The binder covers a patch of strands, loops and a short helical stretch on a cyclophilin TM1367-like domain-containing protein from Archaea. This surface mixes aromatic and aliphatic side chains with charges of both signs.

Target sequence: MGNRISFLIGNIEFEAELNDSDTANAVWLAAPFTSYTNIWGGEIYFEIPVKTRLENGRRIMTPGEIAYWPEGQALCIFFGPTPVGKGDKPVAISDVTPIGKVDGPIEILESVGDRTKVTVRIA

Starting design, a helical minibinder of 64 residues: QTRRELNEEADRLTAENADLVGRDRELARAFARAMRVYAHSDDVDEFEEAFRAFKDLVERRLAQ

In silico complex, binder last:
């Protein structure tokens, strides 16, 4: 049972379970914070007030995974294929630190818009 | 050249050059800066300037 955070983006609310990475812990300690979304195919990402180095980096993700992108100082939520992937799986633009997974159904994430305020809180 | 059209062009350019953006930290940071401006600011000129900086850097890397 790991630490949990919640996301509120417009009228869409969901939770995620964080893993035990140093970056996931840093995100937990930084909450609450707000940002604004970008959409990149099946990926939502937004700048966060956390700066960490890459940890357990990889690019190939699964739907529902949450990761940290050091070069963008951004939290990424993957829910489907991205423009650079060649298959069904989400693929990050460069290596990201996996930090957790969305809890519950992920189809609601398809409704999230760009340039939308996101609030991250401890759940 | 609306903000949406510039963002769509940025997405295409990044997808076309994904391996380069993925391995070149300066390119990745330029892209991230442009997208941060897009997400947080209503200033289309600011976004266009940030996107132009990213695009110019891509072109320089491709010419090398």
């Amino acid at each position: 049972m790991g630490n949990r955070i919640s996301f509120l983006i417009g009228n869409i609310e969901f939770e995620a379970e964080l893993n035990d990475s140093d970056t996931a812990n840093a995100v937990w300690l930084a909450a609450p914070f707000t940002s604004y979304t970008n959409i990149w195919g099946g990926e939502i990402y937004f700048e966060i007030p956390v700066k960490t180095r890459l940890e357990n980096g990889r690019r190939i993700m699964t739907p529902g995974e949450i990761a940290y992108w050091p070069e963008g100082q951004a939290l990424c939520i993957f829910f489907g294929p991205t423009p650079v992937g060649k298959g069904d799986k989400p693929v990050a633009i460069s290596d990201v630190t996996p930090i957790g997974k969305v809890d519950g159904p992920i189809e609601i994430l398809e409704s999230v818009g760009d340039r939308t305020k996101v609030t991250v809180r401890i759940a | 050249q609306t903000r949406r059209e510039l963002n769509e062009e940025a997405d295409r350019l990044t997808a076309e050059n994904a391996d380069l953006v993925g391995r070149d930290r300066e390119l990745a940071r330029a892209f991230a800066r442009a997208m941060r401006v897009y997400a947080h600011s209503d200033d289309v000129d600011e976004f266009e300037e940030a996107f132009r900086a990213f695009k110019d850097l891509v072109e320089r890397r491709l010419a090398q």

The structures and binding effects described here, however believable, are computed and not measured. Each mutant is made from and compared with the parent sequence, meaning the best design so far. Mutations are always in the binder, and residues belong to the binder unless identified as the target's.

## Mutant 1

V21 in helix 1 rests on target I93. In helix 2, Y38 lies along target D114 and R115, hydrogen-bonding to both, while H40 meets target S35 and Y36. What does V21H+Y38I+H40Y do?

Prediction: Binding is greatly reduced, and the model cannot place the binder reliably. Isoleucine lacks tyrosine's hydroxyl, which may matter, but no single mutation can be blamed.

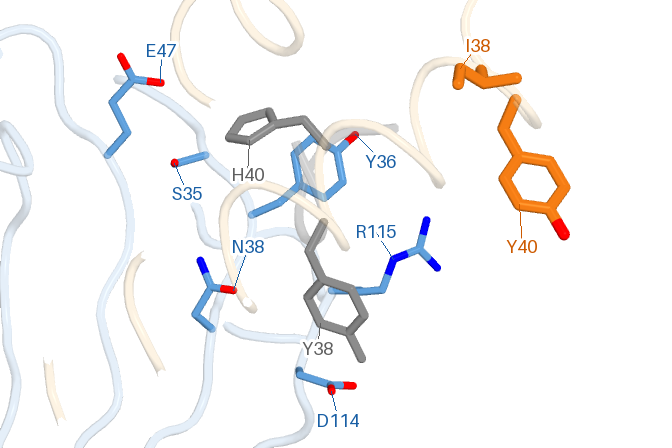
Y38I and H40Y are overlaid on the parent's pose near target S35, Y36, D114 and R115, with old side chains gray, new ones orange and target residues blue. The close-ups each come from a single predicted structure, whose polar contacts are dashed; the discussion ignores those that don't recur across predictions.

## Mutant 2

Y38 sits against target D114 and R115, with a hydrogen bond to each. How does Y38W compare?

Prediction: It is inferior by the score. Tryptophan keeps these contacts, but R3 leaves target R115 and R29 loses its salt bridge to target E71. The larger ring may shift the binder slightly.

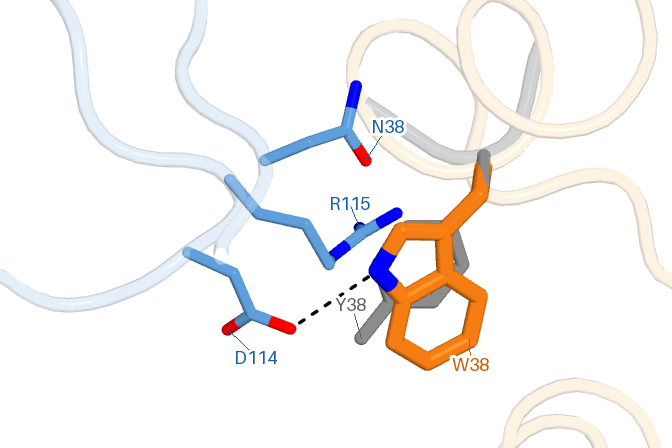
Y38W is shown with target N38, D114 and R115.

## Mutant 3

G22, at the end of helix 1, only grazes target I93 and S94. What follows from G22S?

Prediction: The mutation is computed to be highly unfavorable, leaving no dependable binding arrangement. Glycine's sparse contacts do not explain so large an effect.

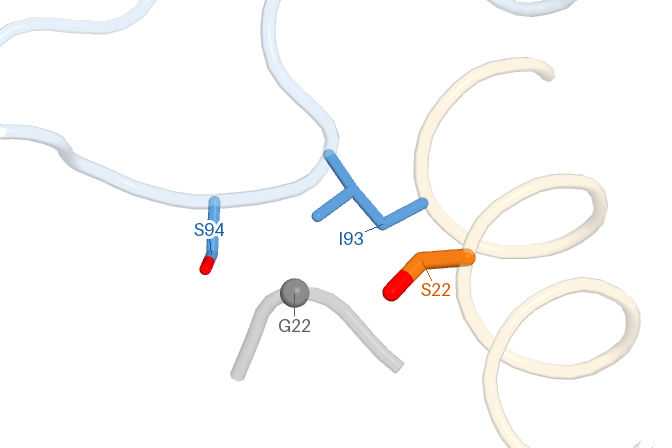
G22S is overlaid on the parent's pose beside target I93 and S94.

## Mutant 4

S41, in the loop after helix 2, makes a backbone hydrogen bond with target R115. What is the effect of S41D?

Prediction: It is predicted to weaken binding. The hydrogen bond survives, but aspartate forms no salt bridge with the arginine. Its charge may be poorly accommodated next to the binder's own D42.

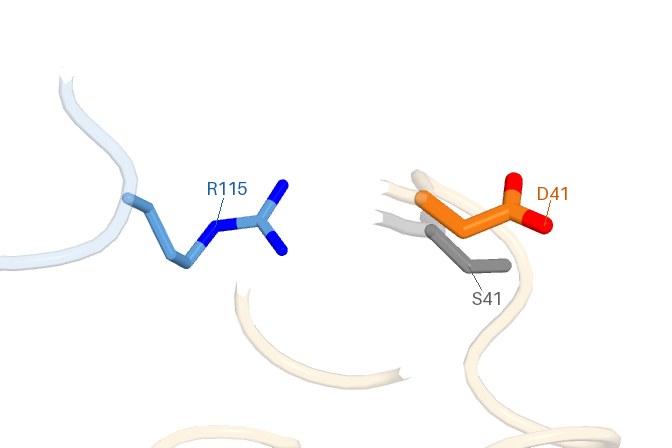
S41D appears next to target R115.

## Mutant 5

Along helix 2, A32 touches target W69, R36 forms a salt bridge with target E47, and Y38 engages target D114 and R115. How does A32N+R36H+Y38Q fare?

Prediction: Predicted binding is sharply reduced, and the binder's position becomes uncertain. The short, mostly neutral histidine is a poor stand-in for arginine, and asparagine brings a polar group to an aromatic surface. Either could contribute, as could losing tyrosine's ring.

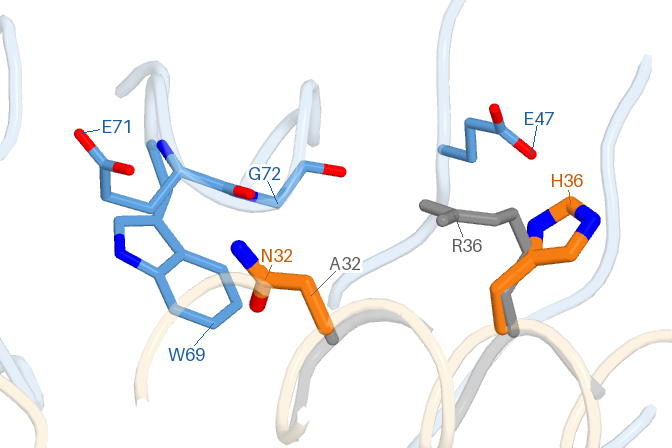
A32N and R36H are superimposed on the parent's pose near target E47, W69, E71 and G72.

## Mutant 6

M35 lies against target N38 and Y45, with a backbone hydrogen bond to the former. R36 pairs with target E47, and Y38 with target D114 and R115. What happens with M35E+R36H+Y38W?

Prediction: The set is predicted to impair binding severely, and no trustworthy complex emerges. Y38W is already unfavorable alone. Adding an acid while removing the arginine that pairs with target E47 plausibly compounds the cost.

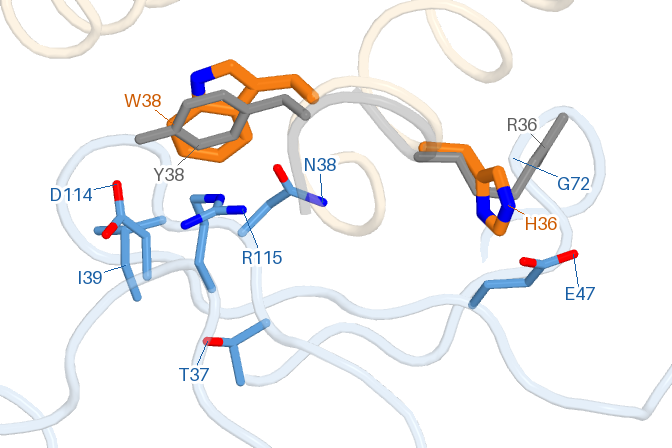
Y38W and R36H are overlaid on the parent's pose near target N38, E47, D114 and R115.

## Mutant 7

D11 in helix 1 skims target I39 and W40, V21 contacts target I93, and M35 covers target N38 and Y45. Where does D11A+V21T+M35G stand?

Prediction: It is far inferior by the score. A11 makes only faint contact and T21 still meets target I93. G35 keeps the backbone hydrogen bond but loses methionine's packing, while F31 gains contact with target W40 and I93. Glycine may leave a gap and loosen the helix, though its effect is not isolated.

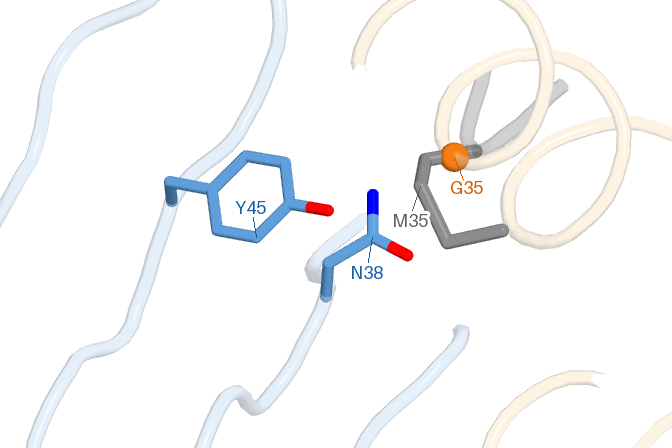
M35G is shown with target N38 and Y45.

## Mutant 8

A39, near the end of helix 2, sits against target Y36. What does A39Q do?

Prediction: It is predicted to weaken binding greatly. Q39 leaves target Y36 for target N38 and makes a backbone hydrogen bond with target R115. Other contacts rearrange, and M35 loses its hydrogen bond to target N38. The likely explanation is that alanine's snug site cannot hold a long side chain.

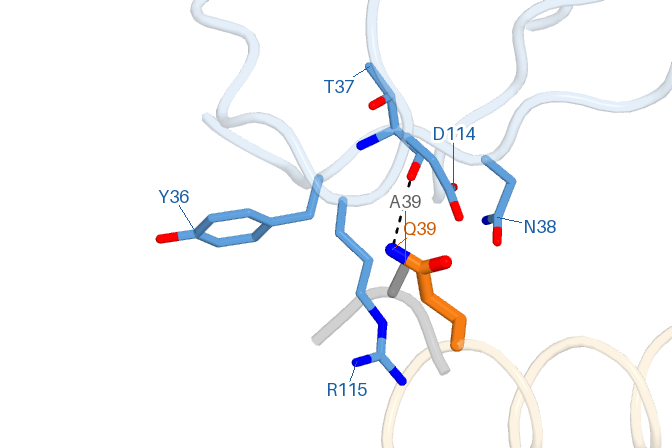
A39Q appears among target Y36, T37, N38, D114 and R115.

## Mutant 9

In helix 1, T14 touches target I93 and A18 touches target V84. Y38 hydrogen-bonds to target D114 and R115. What results from T14M+A18K+Y38F?

Prediction: The combination is computed to be very unfavorable, with no well-defined placement on the target. Phenylalanine removes a hydrogen-bonding hydroxyl, and the longer side chains may crowd the target's nonpolar loop residues. These costs cannot be separated.

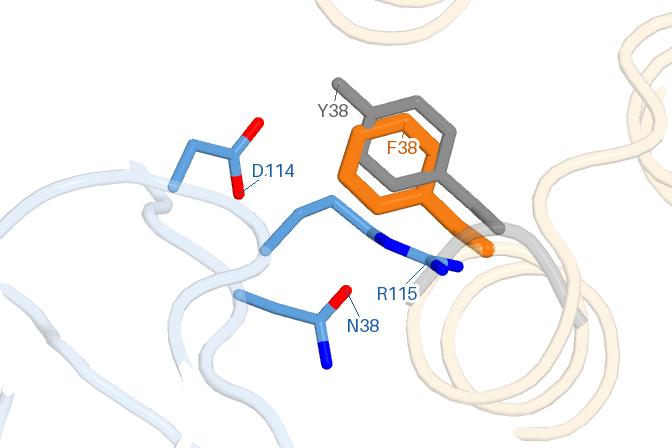
Y38F is superimposed on the parent's pose beside target N38, D114 and R115.

## Mutant 10

A15 in helix 1 brushes target P83 and V84, A32 rests on target W69, and the loop residue D42 forms a salt bridge with target R115. How does A15S+A32Y+D42E compare?

Prediction: Predicted binding is much reduced, and the model finds no convincing fit. The largest change in size is at position 32, where tyrosine might collide with target W69, but the other mutations may share responsibility.

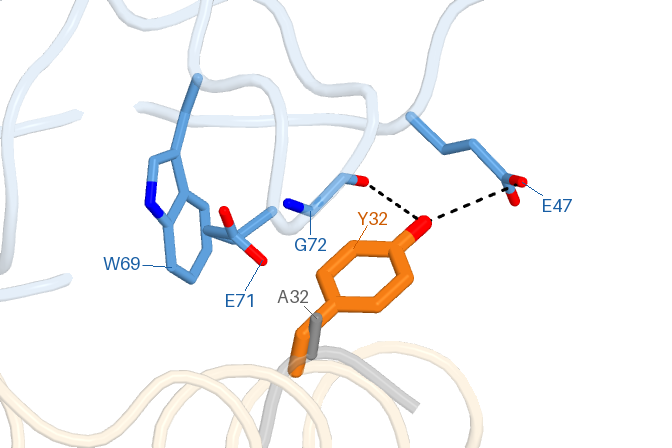
A32Y is overlaid on the parent's pose near target E47, W69, E71 and G72.

## Mutant 11

R25, at the start of helix 2, lies against target E71 and forms a salt bridge with it. What is the effect of R25P?

Prediction: It is predicted to improve binding, and this mutant becomes the parent sequence. Proline only grazes target E71, so the contacts do not explain the gain. Proline suits the first turn of a helix and may stiffen the binder enough to outweigh a lost salt bridge.

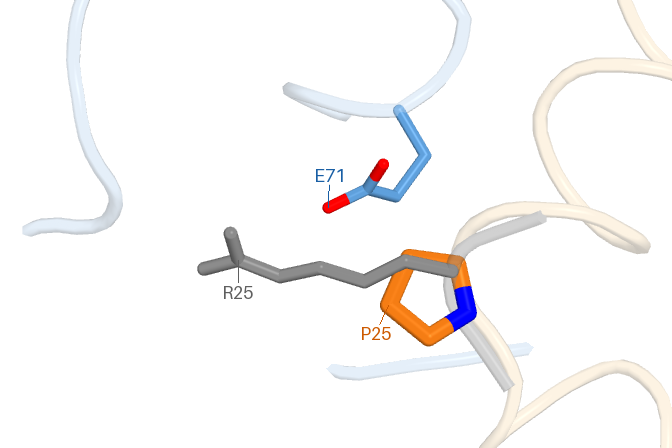
R25P is shown beside target E71.

## Mutant 12

In this parent, D11 rests on target W40. M35 still meets target N38 and Y45, and Y38 meets target D114 and R115. What follows from D11W+M35W+Y38Q?

Prediction: These mutations are predicted to impair binding strongly. W11 reaches target W40 and P83, but W35 hardly engages methionine's partners, and Q38 keeps target R115 while losing target D114. Extra aromatic bulk apparently fails to offset the poorer fit along helix 2.

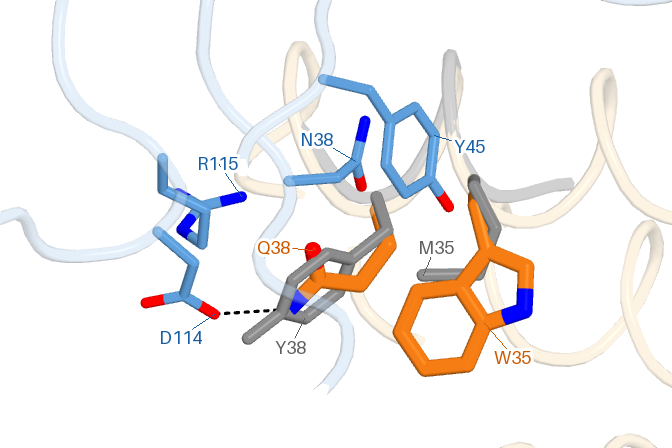
Y38Q and M35W appear with target N38, Y45, D114 and R115.

## Mutant 13

In helix 2, F31 contacts target W69, M35 contacts target N38 and Y45, and H40 contacts target S35 and Y36. How does F31L+M35Q+H40M fare?

Prediction: Predicted binding is essentially unchanged, so the parent stays. L31 only skims target W69 and I93. Q35 retains the backbone hydrogen bond and contact with target Y45, and M40 still meets target Y36. Glutamine's similarity to methionine in length and flexibility may help it fit.

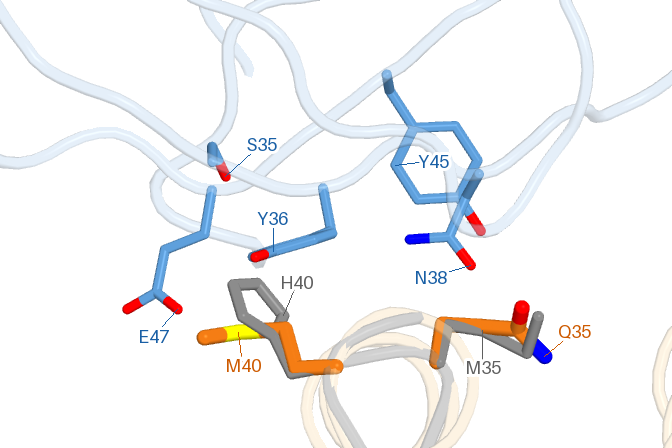
M35Q and H40M are shown with target S35, Y36, N38 and Y45.

## Mutant 14

T14 lies against target I93, while in helix 2, A28 touches target E71 and F31 touches target W69. What happens with T14V+A28L+F31W?

Prediction: The mutant is superior by the score and becomes the parent sequence. L28 spreads across target W69, E71, I93 and S94, and W31 spans target W40, W69 and I93. V14 makes only light contact, and D11 and V21 lose their packing. Fuller coverage of this hydrophobic patch probably explains the gain, though no mutation earns individual credit.

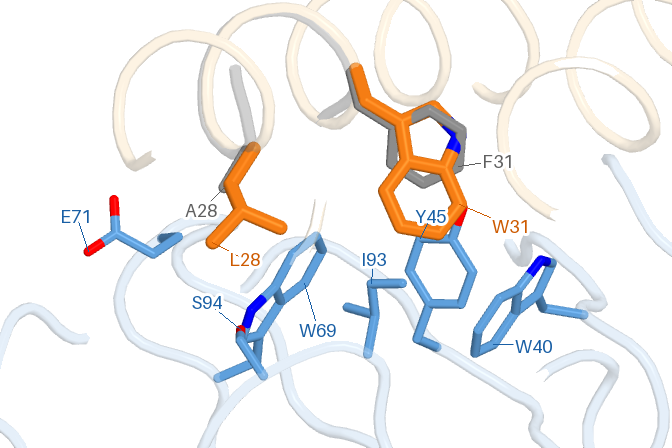
A28L and F31W appear among target W40, Y45, W69, E71, I93 and S94.

## Mutant 15

R4 in helix 1 now forms a salt bridge with target D114. W31 sits against target W40, W69 and I93, and S41 makes its backbone hydrogen bond with target R115. What does R4K+W31Y+S41T do?

Prediction: The set is computed to be roughly neutral and is not carried forward. K4 has no lasting target contact, Y31 touches the aromatic patch lightly, and T41 keeps the hydrogen bond. Neither R4's salt bridge nor tryptophan at position 31 appears indispensable.

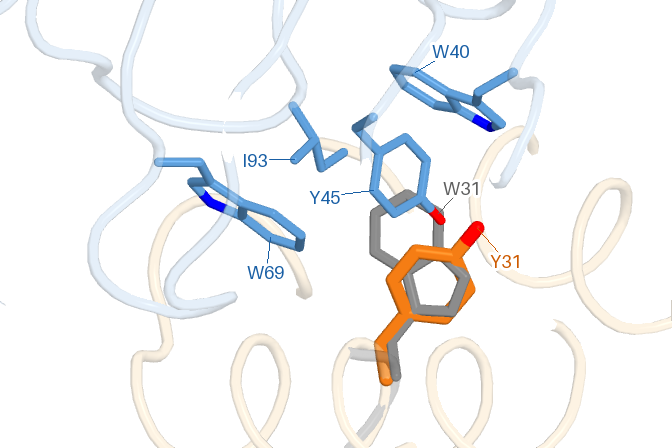
W31Y is shown with target W40, Y45, W69 and I93.

## Mutant 16

A18, late in helix 1, leans on target V84. Where does A18P stand?

Prediction: It is about level by the score, and the parent is retained. Proline preserves the contact, suggesting that either compact, nonpolar side chain suits this spot.

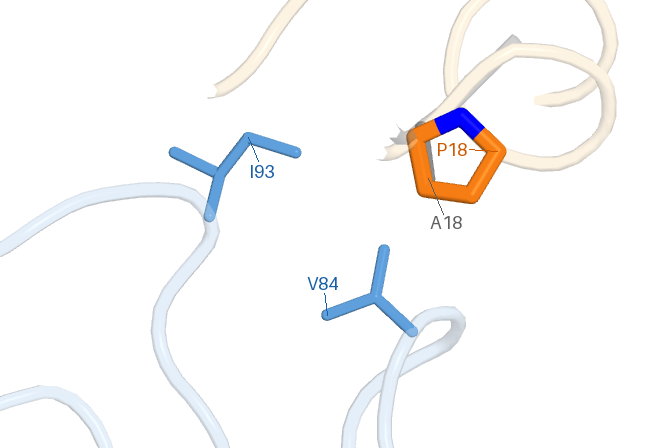
A18P appears beside target V84 and I93.

## Mutant 17

R3, near the start of helix 1, lies against target R115, bringing like charges together. What is the effect of R3E?

Prediction: Predicted binding is about the same, so R3 remains. E3 forms a salt bridge with target R115, but D42 loses its own. One acid seems simply to replace the other as the arginine's partner.

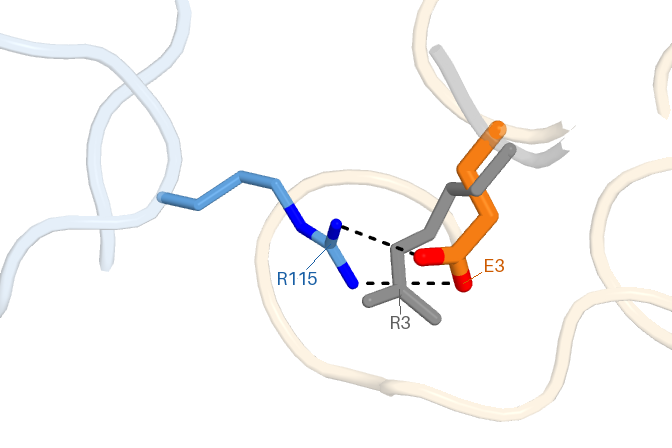
R3E is shown next to target R115.

## Mutant 18

G22 lies at the fringe of target I93 and S94, Y38 engages target D114 and R115, and D42 pairs with target R115. What results from G22Q+Y38N+D42W?

Prediction: The combination is predicted to weaken binding. Q22 settles against target I93, so position 22 can hold a side chain in this background. The binder's N38 hydrogen-bonds to the target's N38 and keeps the backbone bond to target R115, but loses target D114. W42 scarcely meets target R115, and R4's salt bridge disappears. A weaker hold on these charged target residues is a plausible cause.

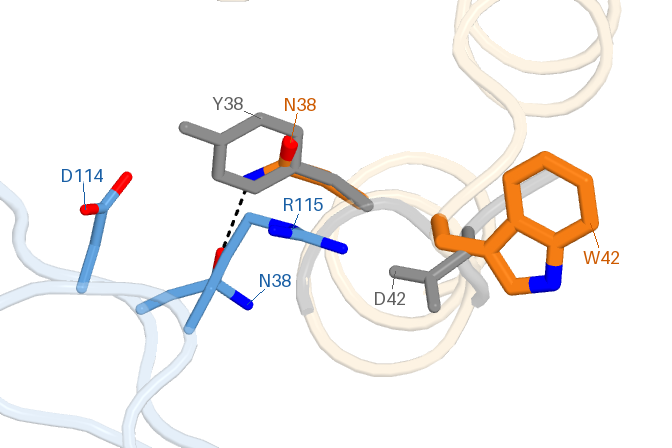
Y38N and D42W appear with target N38, D114 and R115.

## Mutant 19

R3 lies beside target R115, W31 covers target W40, W69 and I93, and A39 rests on target Y36. How does R3E+W31F+A39Q compare?

Prediction: It is computed to be strongly unfavorable. E3 pairs with target R115, F31 keeps only target W69, and Q39 again moves to target N38. L28 loses target W69, and R36 loses its salt bridge to target E47. A39Q is the leading suspect, since it is costly alone in the starting design whereas R3E alone is neutral, though W31F may contribute.

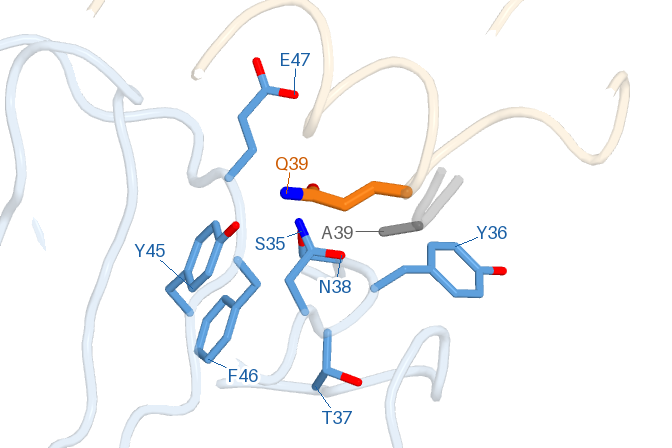
A39Q is shown with target S35, Y36, T37, N38, Y45 and E47.

## What the predictions favor

The best design overall is mutant 14, carrying T14V+R25P+A28L+F31W. Its predicted binding is greatly improved over the start, and its interface is modelled with confidence.

Final sequence: QTRRELNEEADRLVAENADLVGRDPELLRAWARAMRVYAHSDDVDEFEEAFRAFKDLVERRLAQ

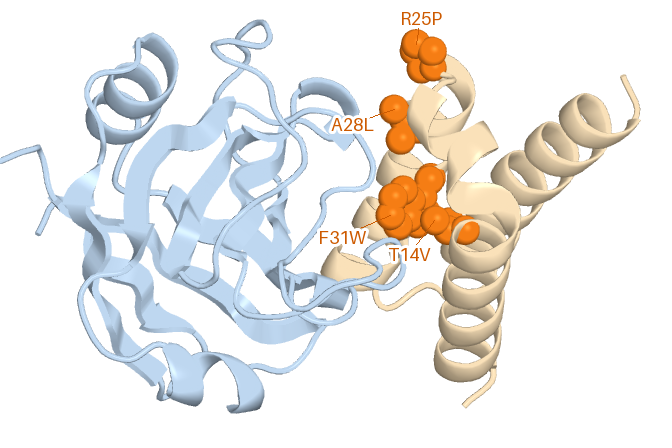
The final complex shows the target in pale blue and the binder in pale orange, with side chains that differ from the start as orange spheres.

Helix 2 carries most of the interface. The predictions favor proline at its start, position 25, and substantial hydrophobic side chains, L28 and W31 as a pair, over the patch formed by target W40, W69 and I93. Small residues seem best at position 32, against target W69, and at 39, against target Y36. Position 35 appears to suit a long, flexible, uncharged side chain beside target N38 and Y45.

The polar contacts worth keeping are Y38 with target D114 and R115, R36 with target E47, and the backbone hydrogen bond from position 41 to target R115. Every mutant replacing Y38 or R36 fares worse, although R36 is never changed alone. An acid such as D42 complements target R115, and R29 pairs with target E71. Positions 3, 4, 18, 31, 40 and 41 allow some variation.

The predictions argue against glutamine at 39, serine at 22, aspartate at 41 and tryptophan at 38. Less certainly, because the evidence comes from combined mutations, they discourage enlarging A32 or placing glycine, glutamate or tryptophan at 35.